# Tuning a minibinder against a DUF6968 domain-containing protein

How does a small protein satisfy the backbone hydrogen bonds of an exposed strand while also covering a helix that mixes nonpolar and charged side chains? This site on a DUF6968 domain-containing protein poses that problem to an 88-residue minibinder. All structures and binding effects here are computed, not measured, and reflect how a structure predictor rates each interface.

Target: MQADRLGKPLFTRTYHYGDGRKLVVRIWNPNKTQAPMFCWYQMGDGSLQRVPGVDPLGALFTAMRAIEMHLSYIRKNTDKELHWKGALPEGELGLPTFYPNDEKKD

Starting binder: MEKLIEEIKKKMKELAEKEGFILVNAVFKEKKDGKITGPVLSVKKEPDSDENIALVIILRVKPGELKKVVLEKFEEALKELKELLENQ

Folding the sequences together gives this model.
């Protein structure tokens, strides 16, 4: 049932490994009609992931944060050259890092 | 760091099983100041599922605090997820 409802991704973005291979990230539209809200995403050809949220926007934001963490992990542990081609500034992954408590404290 | 993360993942796997889940993966990020952020976790209910549930835990701690904080928050997140799935 849920796979039939995913359809085409709402968003895609292509990242590149150092050797030029592509890592295509896909995000689907969150479900909007029944709690719990989920947002589905996929890293390349990996397993389909869904992330819960209190509302569709929350689920979407959380999915983007999860994707950023996956990309950072790949960059550190698999291929430090993983990049978003054309990013400004260079090296940016272009996804939110929602750690708002990075503020400096005394 | 790699050994600390491996130890923590082992205990997270045990905790997931206790709550009726299977831990598929956990990724952490080390910031330039040495603090650890994340994790993003993937869990599933059944071994043969082709779909994972991702959990994002928001923390920013020194390595020495990581084990206690992440295990506490993971247990809380698993119980919340379990409740969420039961209310579908």
């Amino acid at each position: 049932m849920q796979a039939d409802r995913l359809g085409k991704p709402l968003f895609t973005r292509t990242y590149h490994y150092g050797d030029g291979r592509k890592l295509v990230v896909r995000i689907w539209n969150p479900n909007k009609t029944q709690a719990p809200m989920f947002c589905w995403y996929q890293m390349g050809d990996g397993s389909l992931q869904r992330v819960p949220g209190v509302d569709p926007l929350g689920a979407l934001f959380t999915a983007m944060r999860a994707i950023e963490m996956h990309l950072s992990y790949i960059r550190k542990n698999t291929d430090k050259e993983l990049h978003w081609k054309g990013a400004l500034p260079e090296g940016e992954l272009g996804l939110p890092t929602f750690y708002p408590n990075d503020e400096k404290k005394d | 760091m790699e050994k600390l993360i491996e130890e923590i993942k082992k205990k997270m796997k045990e905790l997931a099983e206790k709550e009726g889940f299977i831990l598929v993966n956990a990724v952490f990020k080390e910031k330039k100041d040495g603090k650890i952020t994340g994790p993003v976790l993937s869990v599933k209910k059944e071994p043969d599922s082709d779909e994972n549930i991702a959990l994002v835990i928001i923390l920013r701690v020194k390595p020495g605090e990581l084990k206690k904080v992440v295990l506490e928050k993971f247990e809380e997140a698993l119980k919340e997820l379990k409740e969420l799935l039961e209310n579908q």

Each step mutates the parent, the best design so far, and its mutations carry forward only if the variant outperforms it.

## Step 1: E30D+A54L

What does E30D+A54L do to the starting design? The variant is predicted to bind worse. Binder E30 forms a salt bridge with target K76, while A54, in the binder's third strand, touches target Y41 and pairs its backbone with target R50. Aspartate may fall short and leucine may crowd the pairing, but the variant has no reliable pose to confirm either.

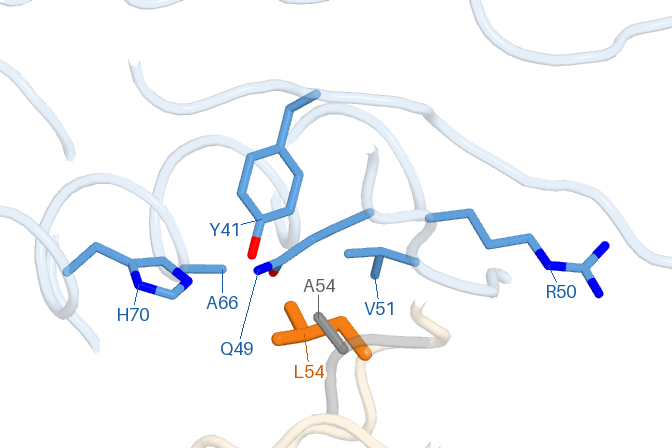
A54L among target Y41, Q49, R50, V51, A66 and H70, with the old side chain gray, the new one orange and target residues blue. Dashes in these pictures mark polar contacts in a single prediction; some don't hold up in repeat predictions, and the text doesn't count them.

## Step 2: D50E+L85E

How does D50E+L85E fare? It underperforms in silico. Binder loop residue D50 only grazes target S47 and L48, as does second-helix L85 with target F38 and R50. The variant cannot be placed with confidence, and such faint contacts do not explain the loss.

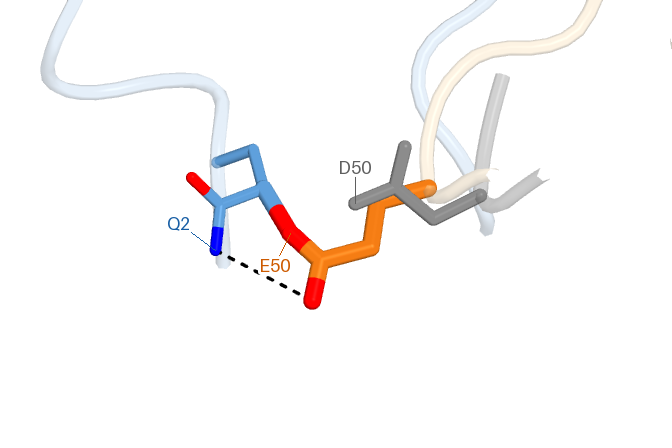
D50E beside target Q2.

## Step 3: V40H+V56L

What follows from replacing two valines with V40H+V56L? Predicted binding is far worse. From the binder's second and third strands, V40 rests against target A66 and M69, and V56 against target T62 and A66. No dependable pose emerges, perhaps because this close fit on the helix cannot accept a polar ring, a longer side chain, or both.

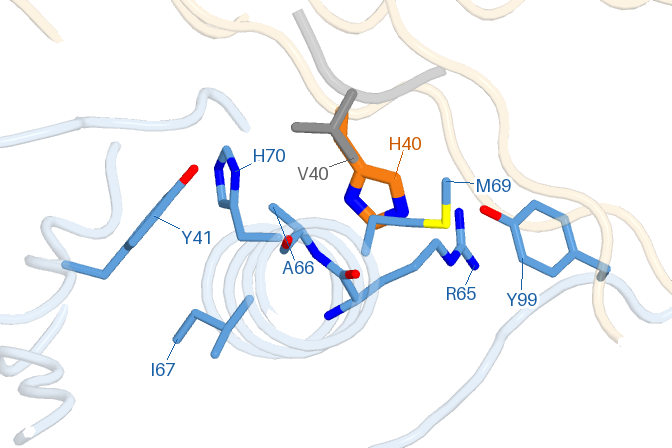
V40H, laid onto the parent's pose, near target R65, A66, M69 and H70.

## Step 4: N52K+R60D

Does N52K+R60D help or hurt? The pair is predicted to be deleterious. Binder N52 pairs its third-strand backbone with target L48 and R50, and loop residue R60 makes a salt bridge with target D102. Aspartate could repel D102, though the variant's placement is uncertain and the lysine may also matter.

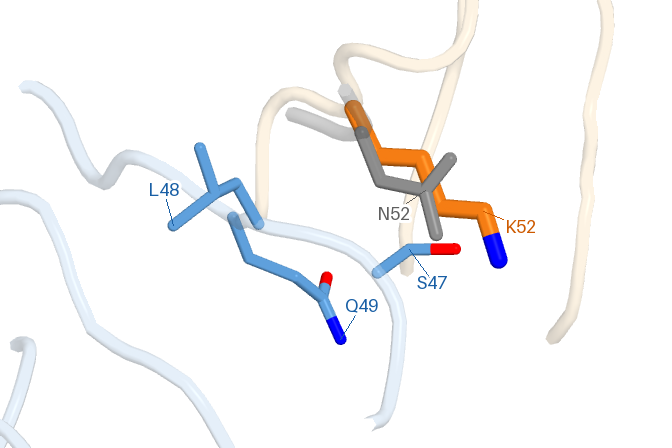
N52K alongside target S47, L48 and Q49.

## Step 5: F28L+R60K

How does F28L+R60K compare with the parent? It is predicted to bind worse. Binder F28, in the first strand, merely brushes target M69 and Y73, and lysine keeps the charge that R60 offers target D102. With no trustworthy pose for the variant, the cause stays unclear.

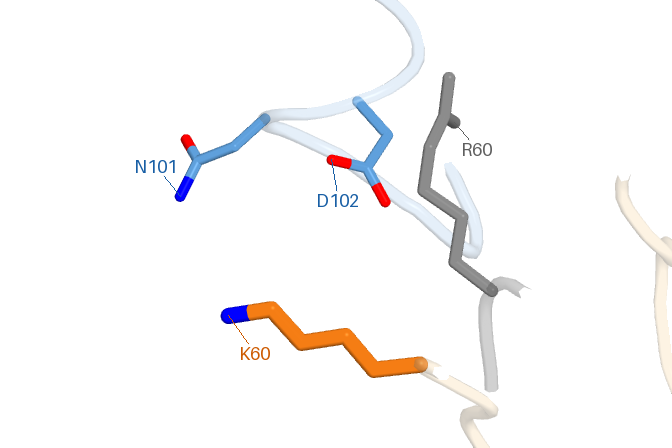
R60K near target N101 and D102.

## Step 6: V27I+T37I

What do the isoleucines of V27I+T37I bring? This variant outperforms the parent in silico and replaces it. On the binder's first strand, V27 touches target Y73, whereas I27 also reaches M69 and H70. On the second, I37 keeps threonine's contact with target Y99 and adds F98. Binder L84 also gains target F38. Burying more nonpolar surface probably helps, though neither mutation is tested alone.

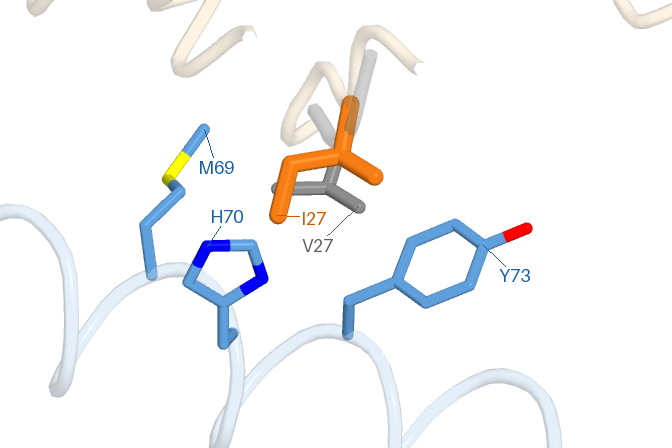
V27I with target M69, H70 and Y73.

## Step 7: P39V+S42M

What happens with P39V+S42M in the second strand? The change is predicted to be beneficial and carries forward. Binder P39 has no lasting target contact, but V39 meets target M69 and F98. Binder M42 gives up serine's hydrogen bond to target Q49 and finds no steady partner.

The pose shifts too: binder N25 gains hydrogen bonds to target M69 and S72, while I27 leaves target H70 and Y73, and K29 loses its salt bridge to target E68. Valine may improve packing or regularize the strand, but the credit cannot be divided.

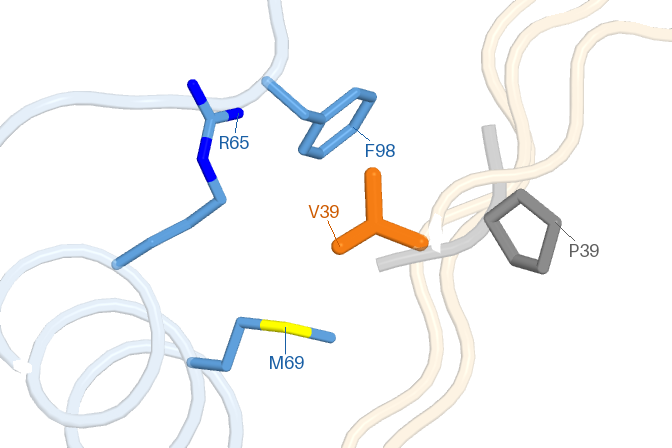
P39V near target R65, M69 and F98, with the old binder laid onto the new pose.

## Step 8: R60S+K73L

What comes of removing two positive charges with R60S+K73L? The variant underperforms in silico. In this pose, neither binder position 60 nor second-helix position 73 steadily touches the target, before or after. Binder V39 gains target Y99, but salt bridges from binder K31 to target D102 and binder E51 to target R50 vanish, suggesting an indirect effect.

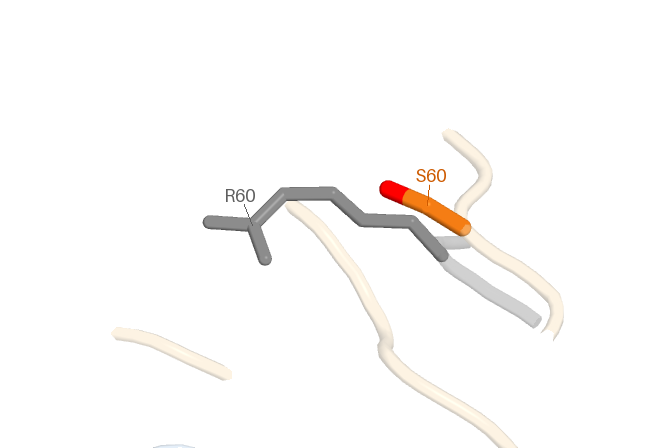
R60S, with no target residue close enough to draw.

## Step 9: E51L+V56Y

How does the third strand take E51L+V56Y? The pair is predicted to be strongly deleterious. Binder E51 forms salt bridges with target R5 and R50 and a hydrogen bond with W40, none of which leucine's side chain can make. Tyrosine may also be too large for valine's place against target T62 and A66. The variant finds no convincing pose.

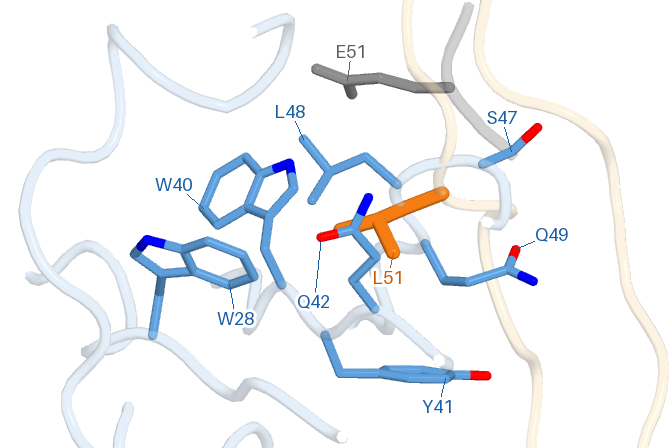
E51L, laid onto the parent's pose, near target W40, Y41, L48 and Q49.

## Step 10: N25Y+N52H

What if two asparagines become rings, as in N25Y+N52H? The design is predicted to bind far worse. In the binder's first strand, N25 hydrogen-bonds to target S72 and the M69 backbone; Y25 instead bonds to target Q49 and touches H70. Binder H52 retains backbone pairing with target L48 and R50 but trades Q49 for S47. The salt bridge from binder E51 to target R50 also goes, so disrupted polar contacts are a plausible cause.

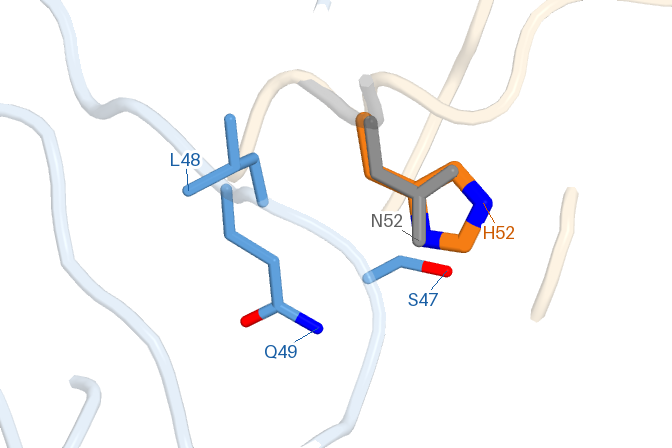
N52H beside target S47, L48 and Q49.

## Step 11: L41Q+K45E

Where does L41Q+K45E lead? It underperforms by a wide margin in silico. Binder L41, in the second strand, lies against target A66, M69 and H70, while loop residue K45 has no stable target partner. A polar amide on that largely nonpolar patch is the likelier culprit, although the variant's pose is unresolved.

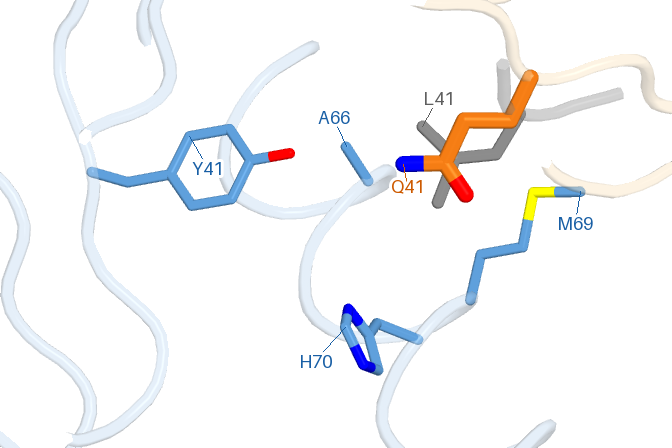
L41Q among target Y41, A66, M69 and H70.

## Step 12: K29R+I58P

What is the effect of K29R+I58P? The variant is predicted to bind far better and becomes the parent. Binder K29, in the first strand, touches target Y99; R29 instead forms a salt bridge with target E68, lies along M69 and hydrogen-bonds to S72. In the third strand, I58 grazes target R65, whereas P58 sits against target F98.

As the pose shifts, binder I27 regains target H70 and Y73, and E30 regains target K76, while binder N25 loses its bonds to the target helix. Arginine can serve several polar partners and proline often suits aromatic rings, so either may contribute.

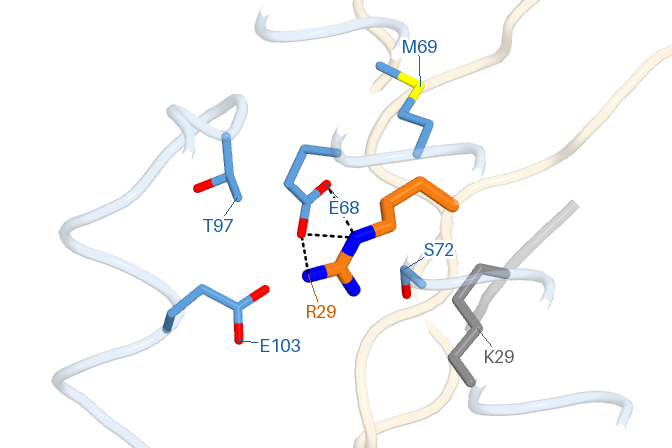
K29R near target E68, M69, S72, T97 and E103, with the old binder laid onto the new pose.

## Step 13: R60K+L84A

How does the new parent respond to R60K+L84A? The pair is predicted to be neutral, so the parent stays. Like arginine, binder K60 touches target Y99 and forms a salt bridge with D102. In the second helix, A84 keeps leucine's contact with target P36. These preserved interactions may explain the tolerance.

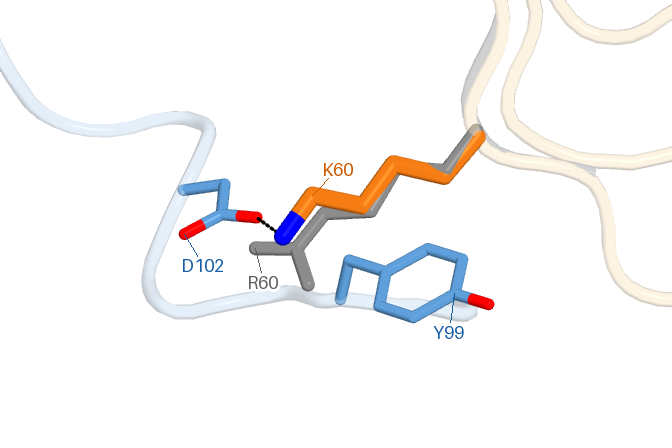
R60K with target Y99 and D102.

## Step 14: E51D+L84A

What about shortening two side chains with E51D+L84A? Predicted binding is about the same, and neither is kept. Binder D51 holds the salt bridge to target R50 but loses W40 and L48, while A84 still meets target P36. Binder N52 loses hydrogen bonds to target L48 and Q49, perhaps offset by a new salt bridge from binder R29 to target E103.

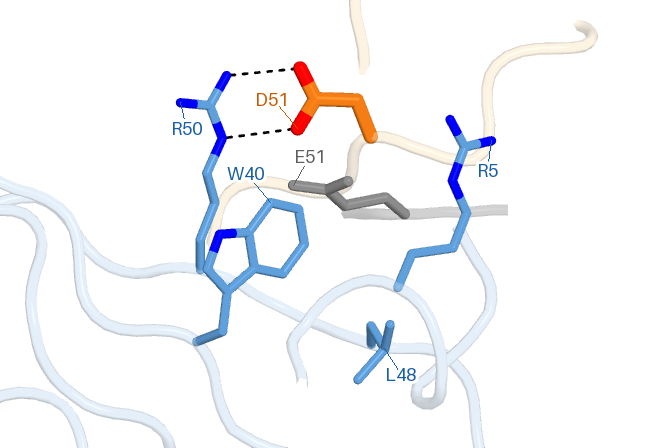
E51D near target R5, W40, L48 and R50.

## Step 15: V56F+R60N

Is V56F+R60N a gain or a loss? It is predicted to be highly deleterious. Binder V56 fits against target T62, A66 and F98, but F56 meets R65 and M69 instead, suggesting that the ring cannot occupy the same space. Binder N60 loses arginine's contact with target Y99 and salt bridge to D102, and binder R29 loses its hydrogen bond to target S72.

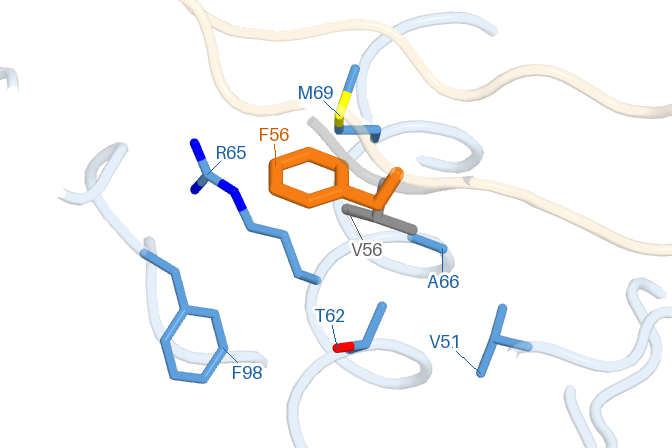
V56F among target V51, T62, R65, A66, M69 and F98.

## Step 16: E51W+L84F

What do the aromatics of E51W+L84F change? The variant roughly matches the parent in silico and is not adopted. Binder W51 replaces glutamate's polar bonds with packing against target W40, L48 and R50. Binder F84 keeps target P36 and adds F38 and P52. The extra packing may compensate for the lost salt bridge.

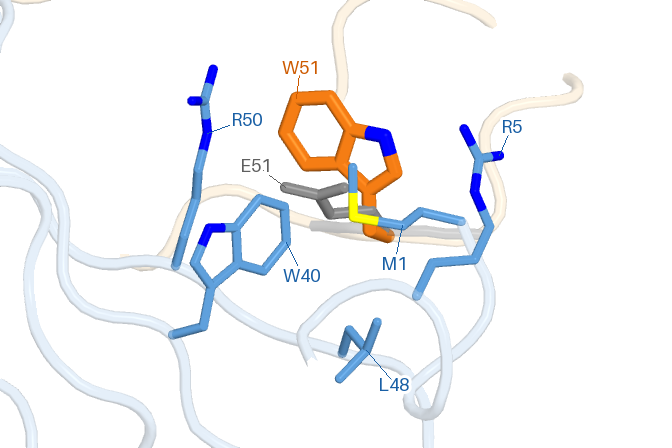
E51W with target M1, R5, W40, L48 and R50.

## The design carrying V27I+K29R+T37I+P39V+S42M+I58P

The best design comes from step 12, includes the mutations of steps 6 and 7, and is predicted to bind far better than the start.

Final binder: MEKLIEEIKKKMKELAEKEGFILVNAIFREKKDGKIIGVVLMVKKEPDSDENIALVIPLRVKPGELKKVVLEKFEEALKELKELLENQ

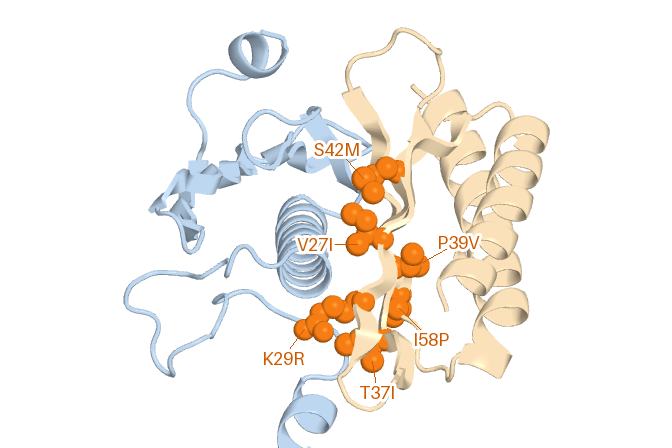
The final complex, with the target pale blue, the binder pale orange and side chains that differ from the start as orange spheres.

## What this target wants from a binder

The predictions favor a binder strand that pairs with target L48 and R50 through N52 and A54, next to nonpolar side chains covering the target helix: I27 at target H70 and Y73, and compact V40 and V56 around target A66. Binder I37 and P58 meet target Y99 and F98, and M42 meets target Q49 and H70. Complementary charges complete the interface, with binder R29, E30 and R60 facing target E68, K76 and D102.

Binder positions 51 and 84 appear more permissive, accepting aspartate or tryptophan and alanine or phenylalanine, respectively. The predictions disfavor variants with larger residues at 54 or 56, polar ones at 40 or 41, a replacement for N52, or no positive charge at 60. Because the mutations come in pairs, each of these single-position preferences remains an inference.